Engineer: The target is an Hpt domain-containing protein from Clostridium, and the binder is a 70-residue minibinder.

Target: MTNTIKYNLLNWGCDVETALNRFLNDETLYLECLKMLIDDETFEKLGESIRNNDISLAFDCSHTLKGVISNLEITPMLKIVIEILEPLRRGESQGLSNKYDLLIDSRDILKRIVYSK

Starting binder: DSDEEELLERIRDAGYDVADLFFSNMDFRDPEVRELFRKAAERLAKEFGLDYELVEEIFDEVLEEVEEAQ

The two are predicted to dock like this:
């Protein structure tokens, strides 16, 4: 992982040092896990479940994503996925499409940081 | 030695953290997943002066446990 990637994650608000400590400071491993998150099909499943108003599946998808995002310390994404998850926990589904769009925007930001030159 | 035991436990915890990232979405029999863990074992063994086979065995145990827990 280049110093540029680490700096951009920190500048975006990620707790990179806590995440790296969890992975024994193996920056290569952490970066590979970030790439796996970017490609995680659960993002697509969440979008489909929201569009279909499938509250149970949307909750399961958002709960799964929250765990992964929290473990990697991607704080700006974590805030968004919590805003999706908590209404779903209460059985509420209004306004989630807009929040989902924000979540996908944040994945695009992560992708640009991780694959930057 | 207790310092080595603590380090090995941290390595095991990291293995679970990686495996848990993708538990519901990954086939842990996938050669790409296995290769990720194998290369991580090589790097960690080199970094901490540990026997590669010991670290590899820890990660193999983690993957077997996660796969069985499906």

Where do they meet?

Analyst: Two binder helices cover a largely helical site, where the target's hydrophobic Phe23, Leu24, Leu29, Cys33, Met36 and Val68 lie among polar and charged residues. All structures and binding outcomes here are computed, with no measurements behind them.

Engineer: If we introduce Leu21Phe and Arg43His, should we expect the binder to improve?

Analyst: No, expect a steep decline. Binder Leu21 sits against target Cys33, Val68, Asn71 and Leu72, while Arg43 forms a salt bridge with target Asp26. The variant has no reliable pose. Crowding by the phenyl ring or loss of the positive charge could be responsible.

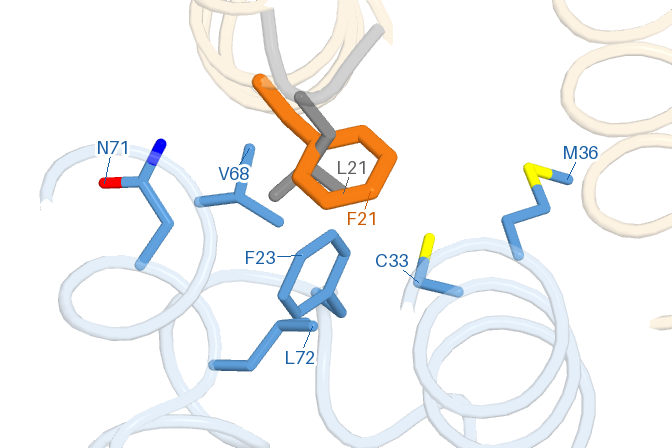
Leu21Phe, with the old side chain gray, the new one orange, and target residues including Cys33, Val68 and Leu72 blue. Only one of the repeated predictions is pictured each time, with dashes for its possible hydrogen bonds; the text goes by what most predictions agree on, which may be fewer bonds.

Engineer: Is binding stronger or weaker with Asp17Ile?

Analyst: Stronger, by prediction, so this edit is carried forward. In the first helix, Asp17 lay against target Arg22 and Phe23, with a backbone hydrogen bond to target Asn71. Isoleucine packs against all of them, and its hydrocarbon probably suits the aromatic ring better than a carboxylate does.

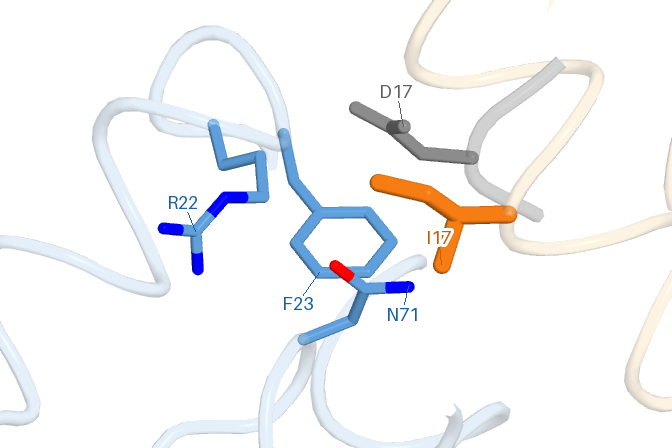
Asp17Ile beside target Arg22, Phe23 and Asn71.

Engineer: Relative to the best design so far, is Ile11Glu with Ala40Gln tighter or looser?

Analyst: Much looser in the prediction, with no dependable placement. Binder Ile11 touches target Leu24, and Ala40 touches target Leu29. Both edits put polar groups against leucines, which may explain it, though their effects aren't separated.

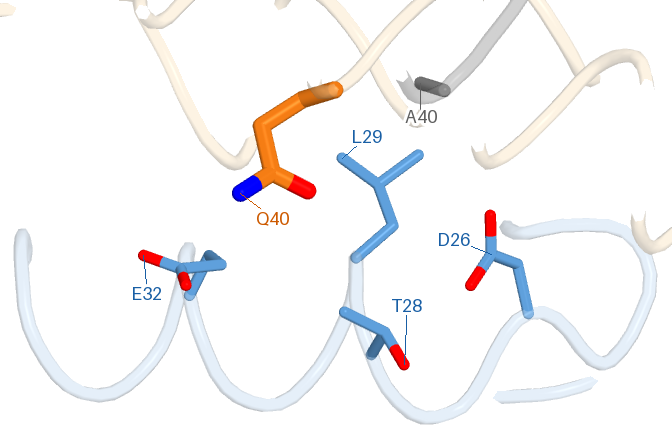
Ala40Gln laid onto the earlier pose, near target Thr28, Leu29 and Glu32.

Engineer: Is Arg10Tyr with Leu21Phe worse at binding?

Analyst: Yes, it is predicted to be far worse, and no convincing complex emerges. Binder Arg10 donates a hydrogen bond to the backbone of target Asn21, and Leu21 now meets target Cys33, Met36 and Val68. Phenylalanine is again suspect, but again has a companion edit.

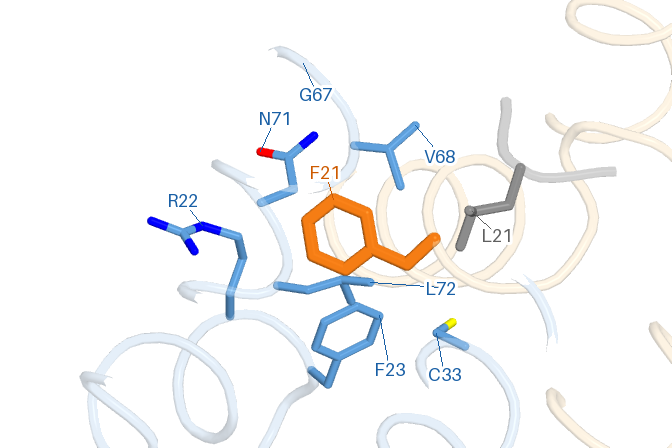
Leu21Phe laid onto the earlier pose, near target Phe23, Cys33 and Val68.

Engineer: How would you describe the impact of Arg10Phe alone?

Analyst: Negative, the prediction says. The ring keeps contact with target Leu24 and reaches Asp26, but the hydrogen bond to target Asn21 disappears and the binder sits differently. Arginine's donor group may help position the helix.

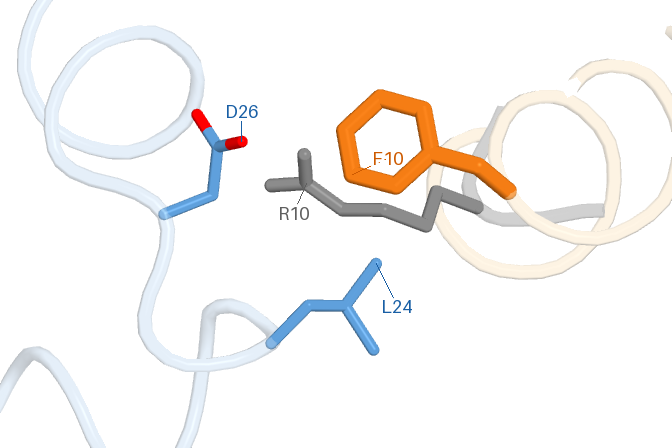
Arg10Phe by target Leu24 and Asp26, with the old binder laid onto the new pose.

Engineer: What consequence do Ile17Val and Val18Leu have?

Analyst: Predicted binding becomes much weaker. Val17 keeps isoleucine's partners, while Leu18 stays on target Leu29 but trades Cys33 for Phe23. Binder Leu21 also loses target Met36. Redistributing bulk may disturb how the helix seats, though neither edit can be singled out.

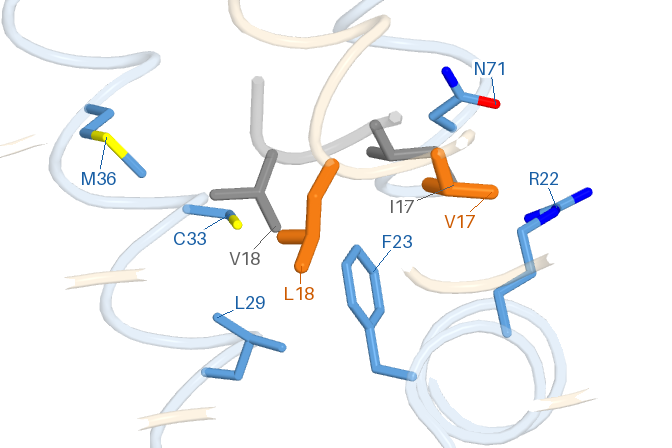
Ile17Val and Val18Leu among target Arg22, Phe23, Leu29 and Cys33.

Engineer: Should we expect Leu21Val to improve things?

Analyst: No, expect no meaningful change. Valine still reaches target Cys33, Met36 and Val68, so a smaller aliphatic side chain seems sufficient. The design keeps leucine.

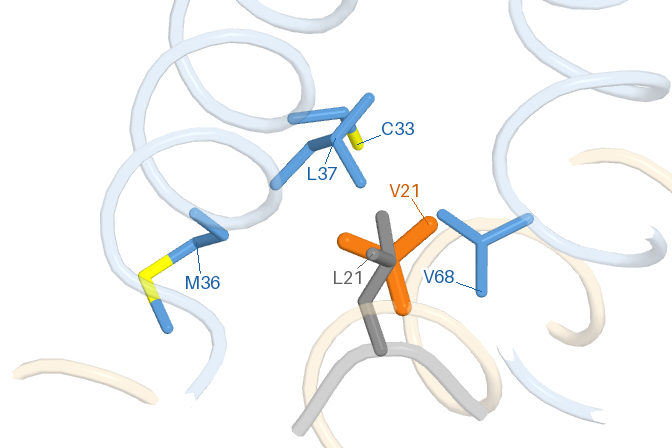
Leu21Val facing target Cys33, Met36 and Val68.

Engineer: Stronger or weaker with Leu21Thr and Glu32Arg?

Analyst: Neither; they compute as about equal. Threonine, shaped much like valine, retains target Cys33, Met36 and Val68 despite its hydroxyl. Binder position 32, in the second helix, makes no lasting target contact with either charge.

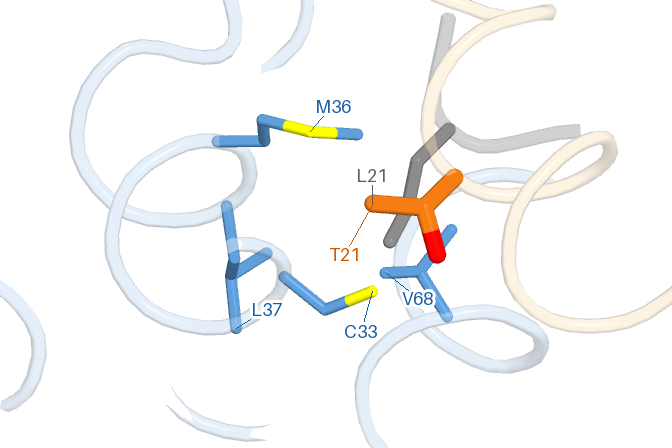
Leu21Thr facing target Cys33, Met36 and Val68.

Engineer: Is Ala14Ser tighter or looser than the best design so far?

Analyst: Looser, as modelled. Either residue only grazes target Arg22, Phe23 and Leu24, and binder Leu21 loses target Met36. A hydroxyl in this rather greasy spot may give up water without gaining a partner.

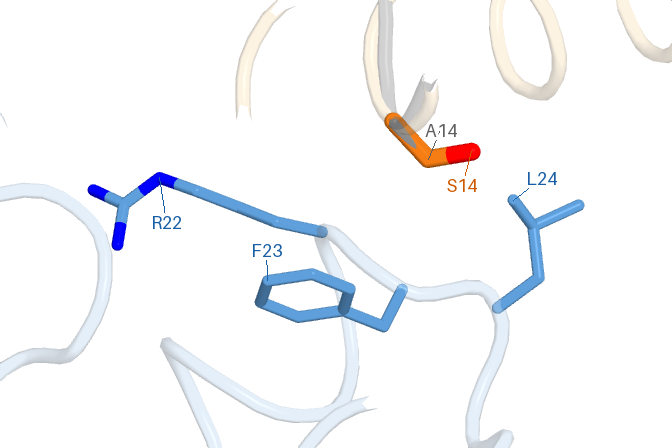
Ala14Ser near target Arg22, Phe23 and Leu24.

Engineer: Does Ile11Arg with Phe22Tyr bind worse?

Analyst: Yes, far worse by prediction, with no trustworthy pose. Binder Ile11 rests on target Leu24, and Phe22 on target Met36. Adding a charge or a hydroxyl could spoil these hydrophobic contacts, but this step can't say which matters.

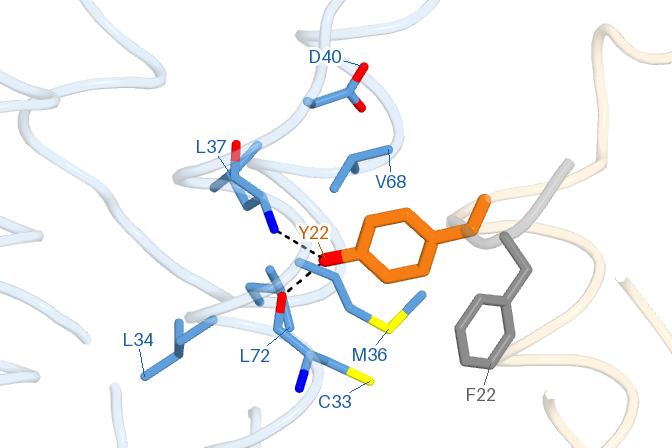
Phe22Tyr near target Cys33, Met36 and Leu37.

Engineer: What is the impact of Arg10Ser with Asn25His?

Analyst: Strongly negative, going by the prediction. Ser10 loses the bond to target Asn21 and scarcely reaches Leu24. His25 touches target Asp40 but lacks asparagine's hydrogen bonds to it and to the Glu41 backbone. The Arg10Phe step suggests that losing arginine contributes.

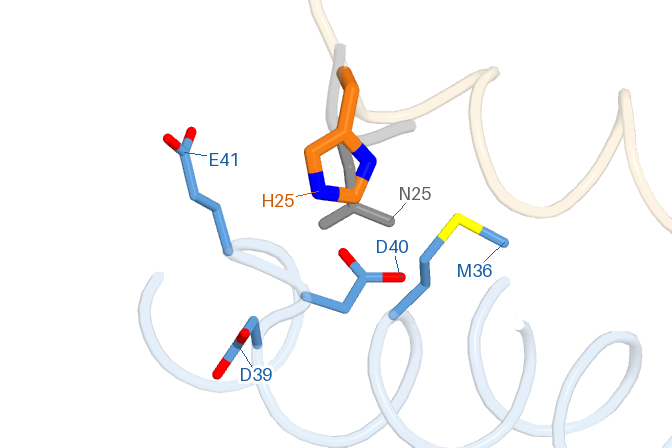
Asn25His beside target Asp40 and Glu41.

Engineer: Would Asn25Ser alone improve the binder?

Analyst: No, expect much the same binding. Serine merely brushes target Glu41 and gives up asparagine's hydrogen bonds. Those bonds, at the end of the first helix, apparently add little, perhaps because water can replace them.

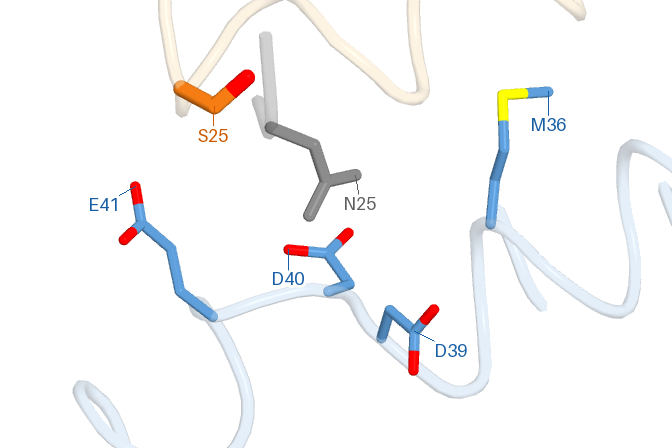
Asn25Ser beside target Asp40 and Glu41.

Engineer: Which word fits Asn25Glu, stronger or weaker?

Analyst: Neither; predicted binding is about equal. In place of the hydrogen bonds, glutamate forms a salt bridge with target Lys45 but approaches the like-charged target Glu41. Attraction and repulsion may cancel.

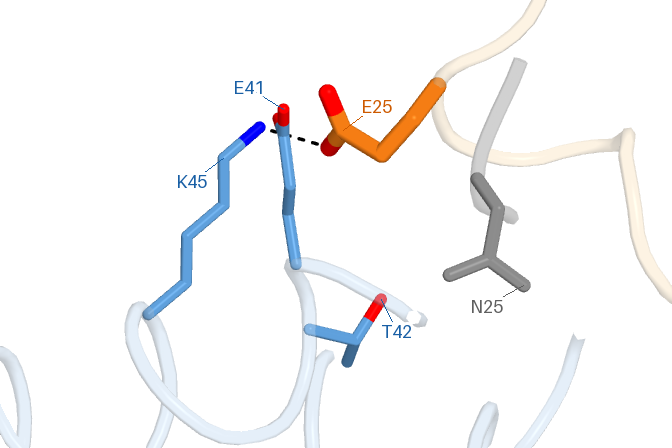
Asn25Glu near target Glu41 and Lys45, with the old binder laid onto the new pose.

Engineer: Tighter or looser with Ile17Leu and Arg43Lys?

Analyst: Far looser, as computed. Yet Leu17 keeps target Arg22, Phe23 and Asn71, while Lys43 preserves the bridge to target Asp26 and hydrogen-bonds to Thr28. Other contacts come and go, including a loss between binder Leu21 and target Met36, but they don't explain so large a drop.

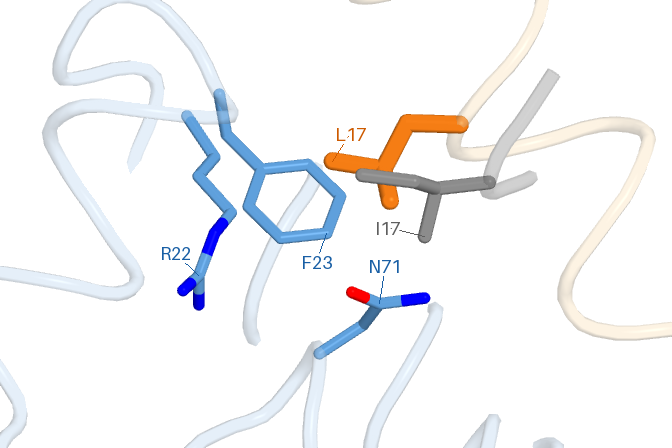
Ile17Leu against target Arg22, Phe23 and Asn71.

Engineer: Is Phe48His worse than the best design so far?

Analyst: No, it is predicted to be equivalent. From the second helix, either ring lies against target Leu24, so some polarity seems tolerable here.

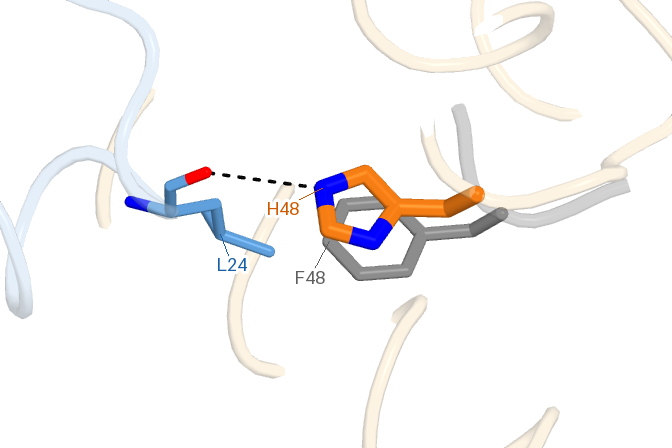
Phe48His next to target Leu24.

Engineer: How would you describe the effect of Asn25Tyr?

Analyst: Negligible is the expectation. Tyrosine stays against target Asp40 and exchanges asparagine's hydrogen bonds for bonding to the backbone of target Met36. There appears to be room for a ring.

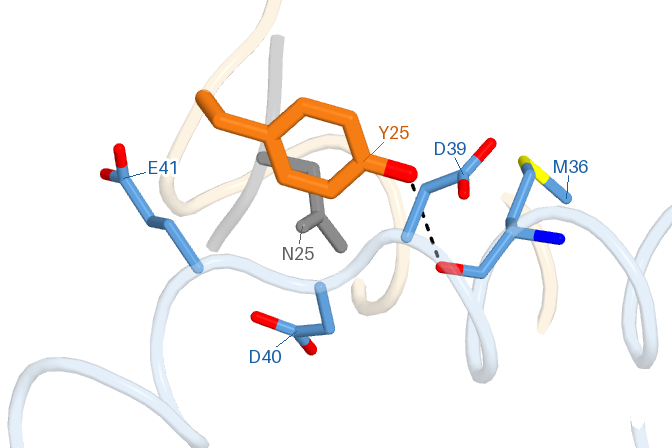
Asn25Tyr beside target Met36 and Asp40.

Engineer: What do Ala14Leu and Leu21Ile do to binding?

Analyst: Predicted binding becomes stronger, and both are carried forward. Where alanine hardly reached, Leu14 packs against target Phe23, Leu24 and Leu29. Ile21 keeps target Cys33, Met36 and Val68 and adds Leu72. Binder Phe22 also gains target Cys33, and Met26 gains target Met36. Fuller hydrophobic packing is the likely reason, with neither edit isolated.

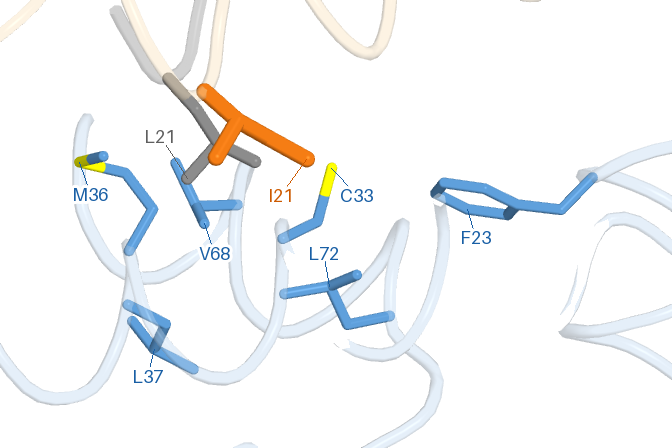
Leu21Ile among target Cys33, Met36, Val68 and Leu72.

Engineer: If we add Asn25Ala, should we expect improvement?

Analyst: No, expect no real change. In this design Asn25 only leans on target Asp40. Alanine does too and also touches target Met36, which binder Met26 lets go. Asparagine stays.

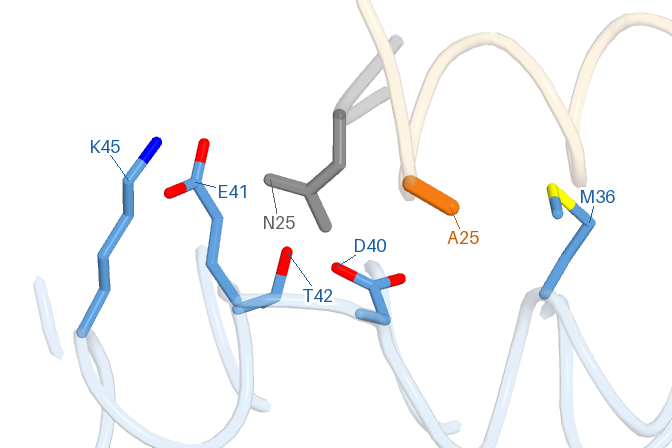
Asn25Ala near target Met36 and Asp40.

Engineer: Which design is best overall?

Analyst: The one carrying Ala14Leu, Asp17Ile and Leu21Ile. It is predicted to bind far better than the start, with a confidently modelled interface.

Its sequence: DSDEEELLERIRDLGYIVADIFFSNMDFRDPEVRELFRKAAERLAKEFGLDYELVEEIFDEVLEEVEEAQ

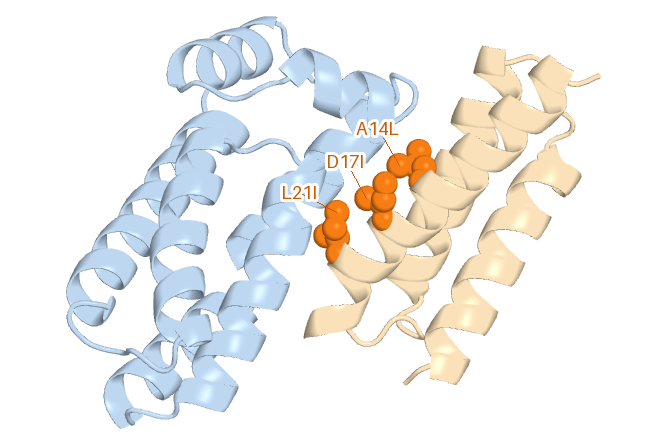
The final complex, with the target pale blue, the binder pale orange and the side chains changed from the start as orange spheres.

Engineer: So what does this target want from a binder?

Analyst: The predictions favor an aliphatic face on the first helix: isoleucine at 17 against target Phe23, and leucine at 14 together with isoleucine at 21, covering the patch from target Leu24 to Leu72. Binder Ile11, Val18 and Phe22 complete that hydrophobic surface, and Leu36, Ala40, Leu44 and Phe48 on the second helix enclose target Leu29 and Leu24. They also favor keeping binder Arg10 for the backbone of target Asn21 and, less certainly, Arg43 for target Asp26. Binder position 25 accepts varied side chains, 48 accepts histidine, and 21 does as well with valine or threonine as with leucine.

They argue against serine at 14 and phenylalanine at 10. On evidence from paired edits only, they also disfavor phenylalanine at 21, charges at 11, added polarity at 22 or 40, and even conservative swaps at 17, 18 and 43.